The surface this binder covered on YmcA, a regulator of sporulation, competence and biofilm development in Bacilli, was built mostly from helices. It ran from the target's N-terminal stretch to a helical segment much later in the chain, with leucines, valines and isoleucines interspersed among polar and charged side chains.

Target sequence: MEKFEPEVTAALNELTNALAENEIVKDYRKIALKVANNSRLQELEEKIKAAQQEAVQFAHYGKPEAEKAALAAANEYTREYENHPLVLAYREKLTLANDLLHFITENISQEVNQTVENLADQAKED

Starting minibinder, 64 residues in four helices: SVMLAFLIKIFGEEAGKELYEQLMARSPNPEERFIEFFAAYLYKKYGKEYSPEEVEEIIEEVVQ

Predicted complex (target, then binder):
């Protein structure tokens, strides 16, 4: 294990904090928590899993009519999950966060310090 | 990976993992670019060049 000067780790902590305070980062984190804690979405996940497991069993025991019905139920639950307003918002915020991080990491050769300062300033402008 | 650990620290385990997976799918070498970004940041700030391995160690210490 090599020791690094405290100013180096402080600089990376400063960058980490600037990212954590960025509104795009905060929005993605907040919506992710809402999705994870939503009881209906949790219920839908379990119903999809159960219906898919039933379809596998029905296929195994040669019951194609029951298999078809179980897959149709799984598809209906999946449709409700994917169209849920929180899931739609989550995917929008994920795309924005992905674009931000992709942009930051691809901008190596130019204004890296300025990019970080812009993130910190945006976080403060609420 | 240090990139994954970093994203988990900022976004939490589930959201960080999903963001990590999308970044990995989007680009051929996103972990290398991630390390290069931090190396460039440190160079700009302190005028010091750190190896990729050194940058990884510094990030690991920060994300504890």
């Amino acid at each position: 294990m090599e020791k690094f000067e405290p100013e180096v780790t402080a600089a990376l902590n400063e960058l980490t904090n600037a990212l954590a305070e960025n509104e795009i980062v905060k929005d993605y984190r907040k919506i992710a928590l809402k999705v994870a804690n939503n009881s209906r979405l949790q219920e839908l996940e379990e119903k999809i899993k159960a219906a898919q497991q039933e379809a596998v069993q029905f296929a195994h025991y040669g019951k194609p009519e029951a298999e078809k019905a179980a897959l149709a139920a799984a598809n209906e639950y999946t449709r409700e999950y994917e169209n849920h307003p929180l899931v739609l918002a989550y995917r929008e915020k994920l795309t924005l966060a992905n674009d931000l991080l992709h942009f930051i990491t691809e901008n190596i050769s130019q204004e890296v310090n300025q990019t970080v300062e812009n993130l910190a300033d945006q976080a403060k402008e609420d | 990976s240090v990139m994954l650990a970093f994203l988990i620290k900022i976004f939490g385990e589930e959201a960080g993992k999903e963001l990590y997976e999308q970044l990995m799918a989007r680009s051929p070498n996103p972990e290398e670019r991630f390390i290069e970004f931090f190396a460039a940041y440190l160079y700009k700030k302190y005028g010091k060049e750190y190896s990729p391995e050194e940058v990884e160690e510094i990030i690991e210490e920060v994300v504890q």

Structures and binding effects alike were computed rather than measured. Each variant was made from the running best, which at first was the starting design.

## Variant 1: F11W/E18L

The first change was F11W/E18L, and the predicted verdict was strongly destabilizing for binding. In the starting design, F11 on helix 1 nestled against the target's V25, Y28 and R29. E18 on helix 2 lay against target Y90 and L94, with a hydrogen bond to Y90 and a salt bridge to R91.

The edited binder could not be placed reliably on the target. Tryptophan may have been too bulky, and leucine could not supply glutamate's polar interactions, but this variant did not separate the effects. Neither edit was kept.

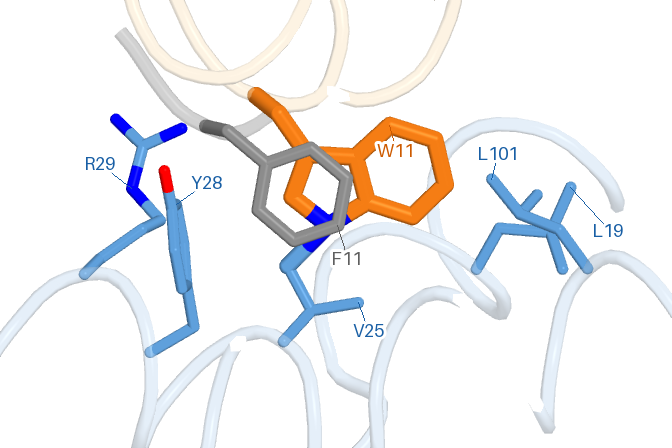
F11W near target V25, Y28 and R29, with the old side chain in gray, the new one in orange and target residues in blue. Each close-up shows one of several predicted models, with close polar atoms joined by dashes; only those that persist from model to model count as bonds in the text.

## Variant 2: Q22R

With Q22R in place, binding was expected to stay about level with the running best. Glutamine on helix 2 rested against target L94, and so did arginine. Both have methylene groups that can lie along a leucine, and the added charge found no partner. The binder retained Q22.

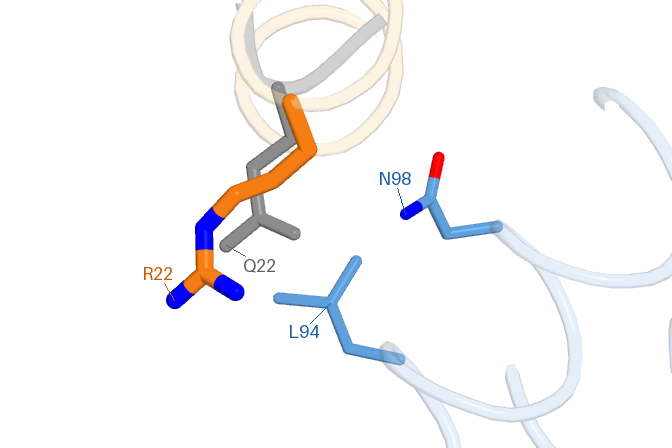
Q22R beside target L94 and N98.

## Variant 3: L42I

The next edit modeled was L42I, and it appeared to leave binding essentially unaffected. Either isomer at this helix 3 position touched target V8 and L12. That hydrophobic patch seemed indifferent to where the side chain branched, and leucine stayed.

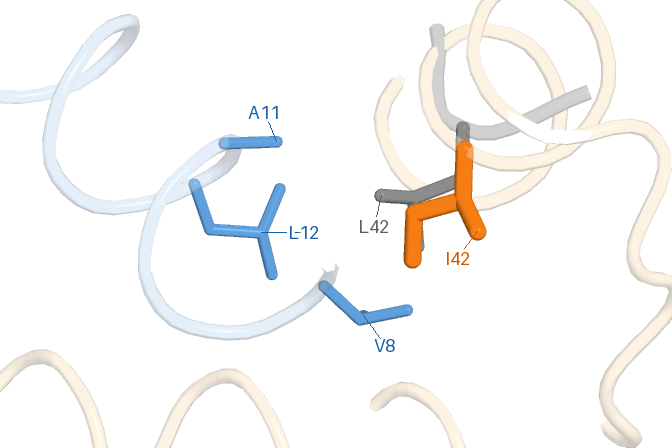
L42I with target V8, A11 and L12.

## Variant 4: R26M

With R26M on the binder, predicted affinity fell far below the running best. From helix 2, arginine had formed a hydrogen bond to target N98 and a salt bridge to D99 while leaning on H102.

No trustworthy bound arrangement emerged for the variant. Methionine is long and flexible but uncharged and poor at hydrogen bonding, so it was plausibly a bad match for this polar patch. The edit was dropped.

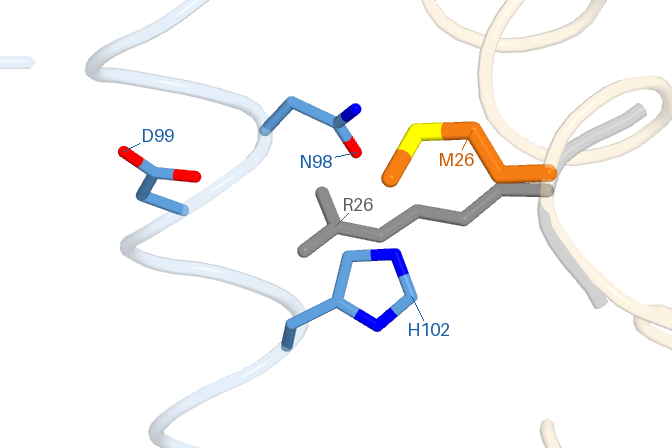
R26M alongside target N98, D99 and H102.

## Variant 5: F37L

Given F37L, the binder was predicted to bind the target far worse. The phenylalanine on helix 3 had reached target L15, I104 and V112, bridging residues far apart in sequence. The smaller leucine may have filled that space less well, although the modeled complex was too uncertain to show this. F37 remained.

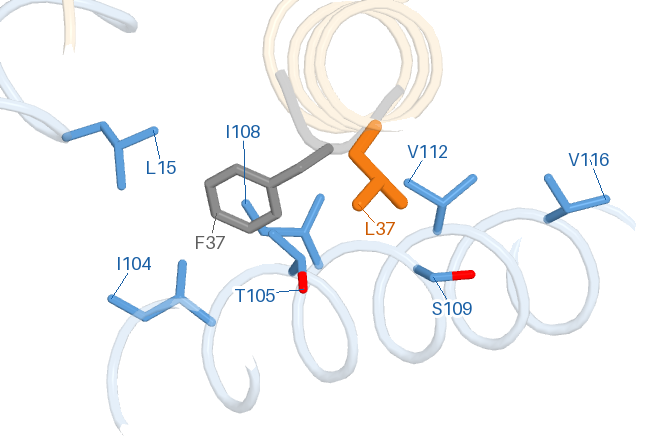
F37L among target residues including L15, I104, I108 and V112.

## Variant 6: E36V

Predicted affinity for E36V went down. Glutamate on helix 3 had lain against target I108, which might have made valine look like a natural fit, yet the variant had no dependable placement on the target. That contact did not explain the loss, though valine's shorter reach or lower helix propensity could have contributed. The edit was set aside.

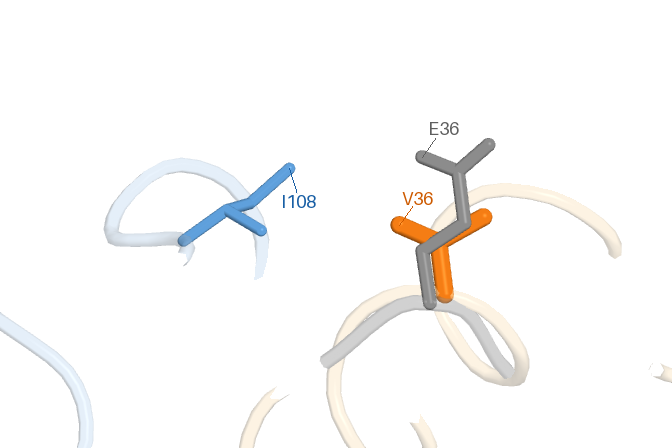
E36V next to target I108.

## Variant 7: F38L/I59K

For F38L/I59K, the computed verdict was a severe destabilization of binding. F38 on helix 3 had covered target L12 and L15, while I59 on helix 4 only grazed L12.

The resulting complex was too uncertain for its contacts to be read. Shrinking an aromatic side chain or placing a charge near these leucines could each have weakened hydrophobic packing. The starting design remained the running best.

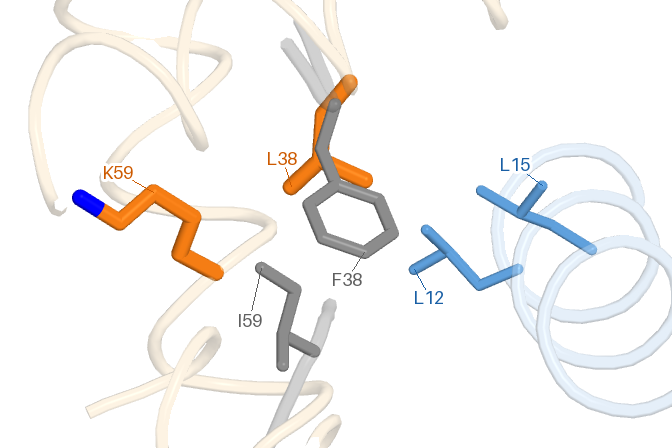
F38L/I59K with target L12 and L15.

## Variant 8: F6Y

Once F6Y was introduced, binding was expected to increase relative to the running best. Phenylalanine on helix 1 had sat against target T16 and L19. Tyrosine preserved those contacts and added a hydrogen bond to T16.

The likely benefit was that the ring still served the hydrophobic surface while the new hydroxyl suited the nearby threonine. F6Y was carried forward.

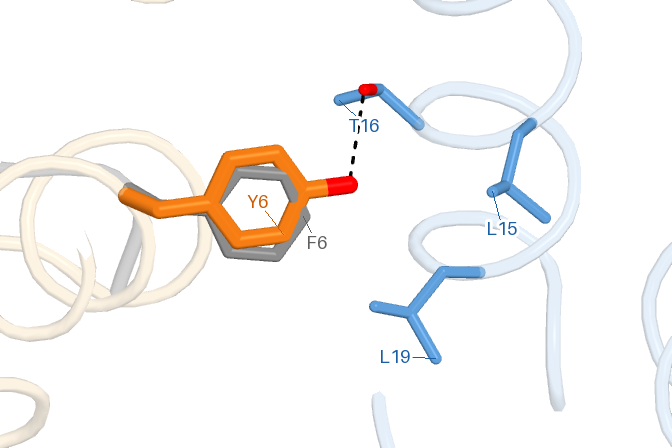
F6Y beside target L15, T16 and L19.

## Variant 9: E18D

Modeled on the F6Y background, E18D appeared to enhance binding. Aspartate, one methylene shorter than glutamate, kept the hydrogen bond and packing with target Y90 but no longer reached L94.

Elsewhere, binder Q22 replaced R26 as the hydrogen-bond partner of target N98, and binder F37 gained contact with target T105. Binder Y41 and K44 lost touch with target V116 and N113, respectively. The shorter link from helix 2 may have let the binder settle differently, though no single contact clearly explained the gain. The running best now carried F6Y/E18D.

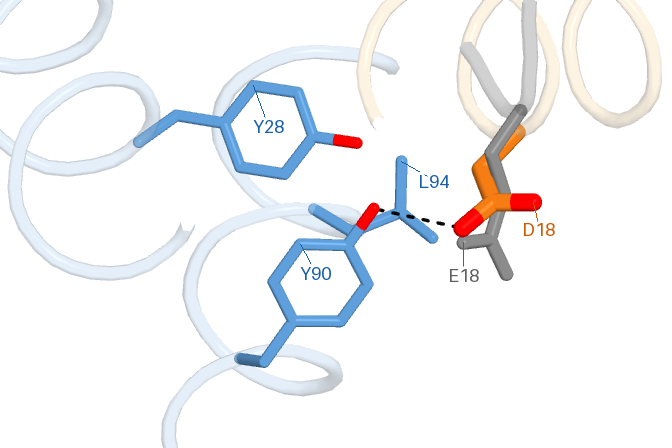
E18D with target Y28, Y90 and L94.

## Variant 10: F37L/V62L

With F37L/V62L on the binder, computed affinity decreased relative to the running best. Leucine at position 37 still touched target I104 but traded L15 and T105 for I108 and V112. On helix 4, L62 met target L12 and N13 just as valine had. Binder Y41 also lost its hydrogen bond to the backbone of target A11.

Because F37L had already fared poorly alone, it was the likelier cause, perhaps through the broken bridge to target L15. Both edits were discarded.

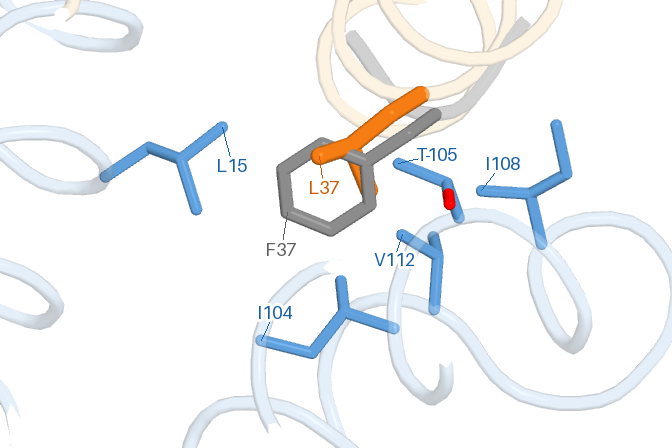
The F37L edit amid target L15, I104, T105, I108 and V112.

## Variant 11: D18E/Y46L

Given D18E/Y46L, the binder was expected to bind much as before. The restored glutamate regained target L94 and still hydrogen-bonded to Y90. On helix 3, leucine kept tyrosine's contacts with target E7, V8 and A11 but lost the hydrogen bond to the E7 backbone.

Other contacts shifted too: binder R26 recovered its bond to target N98, and binder F37 left target T105. Since aspartate had earlier outperformed glutamate, Y46L may have offset the reversal, but it was never tested alone. Neither edit was adopted.

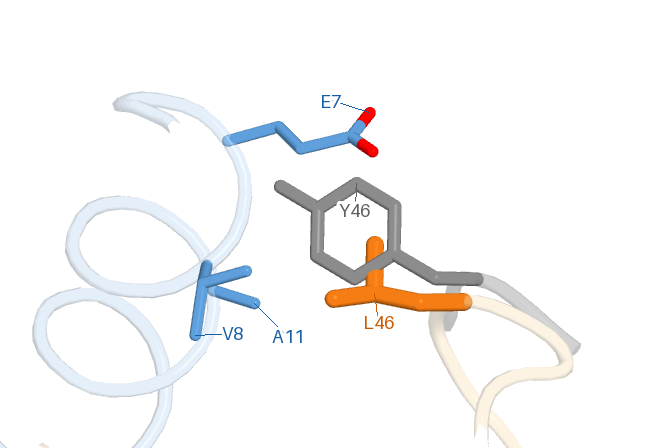
The Y46L edit near target E7, V8 and A11.

## Variant 12: K45Q

Predicted affinity for K45Q stayed about the same. This helix 3 lysine had formed a salt bridge with target E14 in the starting design, but only brushed it in the running best. Glutamine made no consistent contact with the target. There was apparently little to lose, and K45 was left in place.

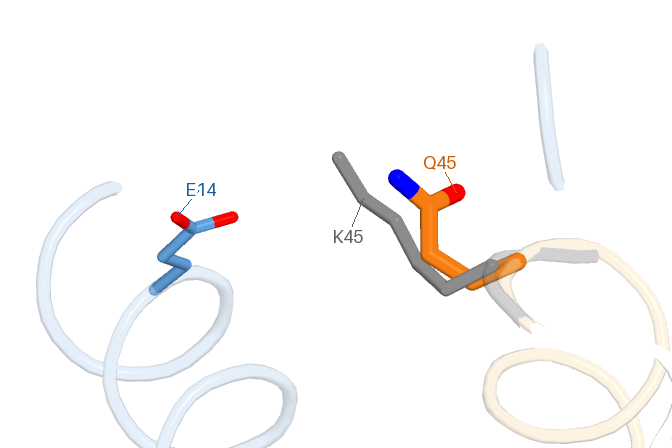
K45Q near target E14.

## Variant 13: Y41Q

The change to Y41Q was predicted to be destabilizing for binding. Tyrosine on helix 3 had spread across target A11, L12 and L15 and hydrogen-bonded to the A11 backbone. Glutamine held on to only L15, while binder F37 and L42 lost contact with target T105 and V8, respectively.

Glutamine can form hydrogen bonds, but it probably lacked the reach and broad ring face needed here. Y41 stayed.

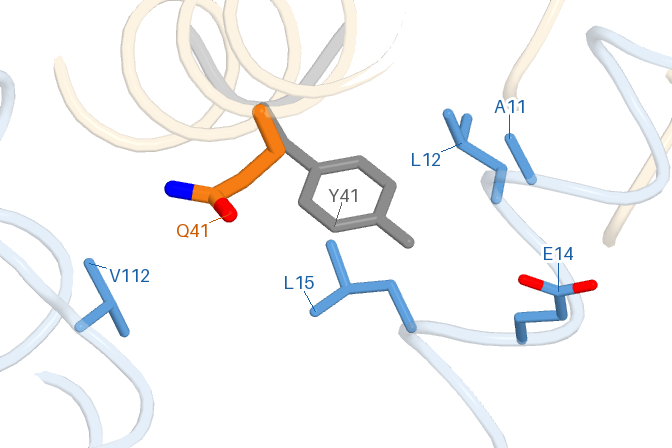
Y41Q with target residues including A11, L12 and L15.

## Variant 14: D18L

With D18L in place, binding was expected to drop far below the running best. Leucine still touched target Y90 but could not hydrogen-bond to it. The bond to target N98 passed from binder Q22 back to R26, and binder F11 gained contact with target L101.

Both acidic residues tried at position 18 had bonded to target Y90, suggesting that nonpolar contact was a poor substitute. Aspartate was retained.

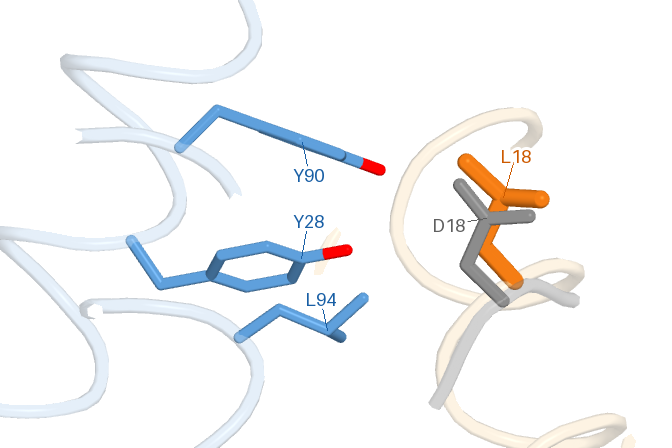
D18L beside target Y28, Y90 and L94.

## Variant 15: I59E

When I59E was modeled, it appeared to impair binding severely. Isoleucine had made only glancing contact with target L12, and the variant yielded no reliable complex, so the interface contacts did not explain the size of the loss.

Together with the earlier variant containing I59K, this hinted that position 59 tolerated charge poorly, perhaps because it supported the binder's own hydrophobic core. The edit was rejected.

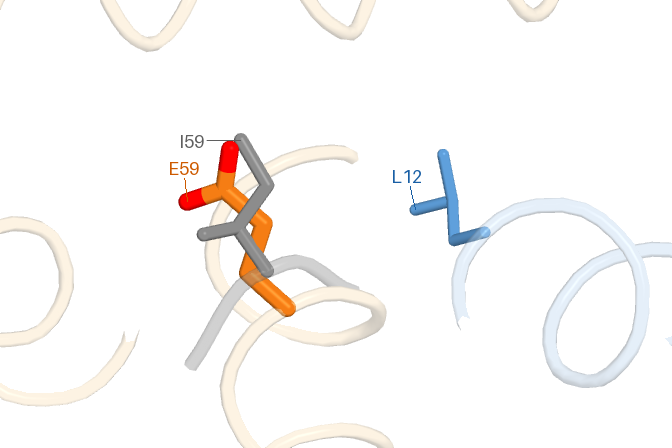
I59E next to target L12.

## Variant 16: R26T/Y46T

With R26T/Y46T on the binder, predicted affinity increased relative to the running best. T26 gave up arginine's salt bridge to target D99 but hydrogen-bonded to N98 and H102. T46 touched only target E7, losing tyrosine's backbone hydrogen bond and its contacts with V8 and A11.

Binder I59 took over from L42 against target L12, binder Q22 went from bonding with target N98 to resting on it, and binder R33 lost its salt bridge to target E106. The new bonds from T26 offered a plausible reason for the gain, consistent with methionine's poor showing there, but neither edit was isolated. Both joined the running best.

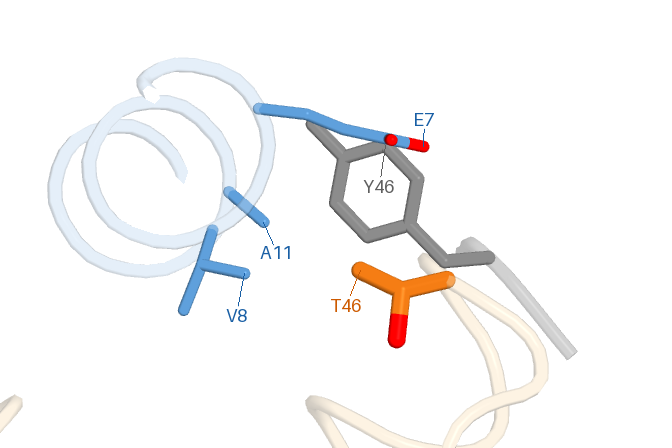
The Y46T edit with target E7, V8 and A11.

## Variant 17: I58E

Given I58E, the binder was predicted to bind about as well as the running best. Isoleucine on helix 4 had touched target F4 and V8, whereas glutamate reached only V8. Binder E54 also lost target F4, and binder L42 replaced I59 against target L12.

Position 58 lay by the target's N-terminal loop, where a charge may have been able to face solvent. The edit was not carried forward.

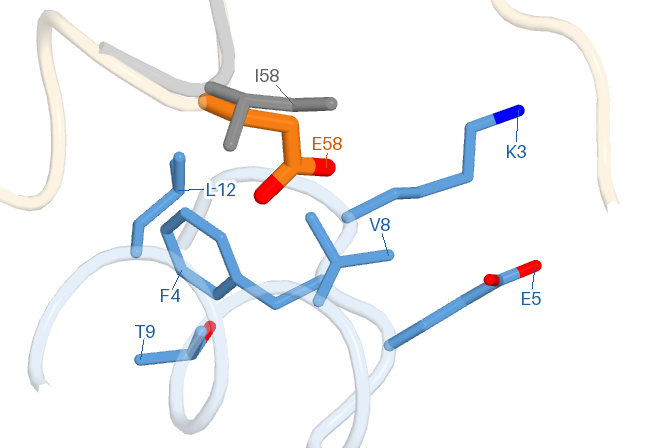
I58E near target residues including F4, V8 and L12.

## The final design

The best design overall was F6Y/E18D/R26T/Y46T. It was predicted to bind far better than the starting design, with a confidently modeled interface.

Final sequence: SVMLAYLIKIFGEEAGKDLYEQLMATSPNPEERFIEFFAAYLYKKTGKEYSPEEVEEIIEEVVQ

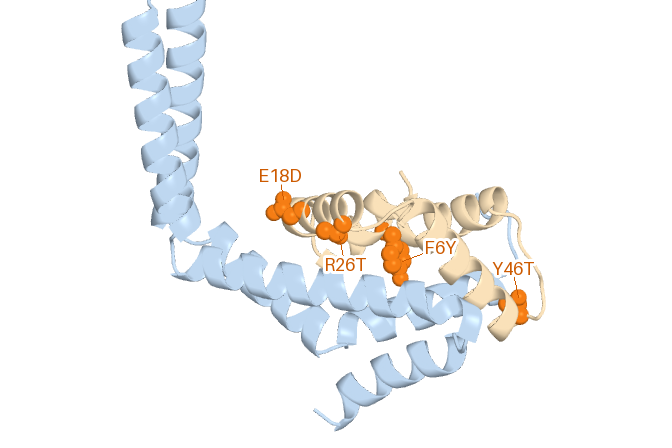
The whole final complex, with the target in pale blue, the binder in pale orange and side chains that differ from the start as orange spheres.

## What this target wanted from a binder

The predictions favored large aromatic side chains over the target's hydrophobic surface. Binder F37, F38 and Y41 gathered around target L15, and smaller replacements fared worse, although F38 was only changed alongside another edit. Binder F11, L19 and L23 covered the region around target Y28 and L101, but their individual contributions were not tested.

Beside that packing, the predictions favored well-placed hydrogen bonds: tyrosine at binder position 6 for target T16, aspartate at 18 for target Y90 and, in combination with Y46T, threonine at 26 for target N98 and H102. Binder positions 22, 42, 45 and 58 tolerated the replacements tried without benefiting.

The edits to avoid, by these predictions, were shrinking the central aromatics, putting nonpolar side chains at binder positions 18 or 26, replacing E36 with valine, and introducing charge at 59, where isoleucine was preferred despite its modest contact with the target.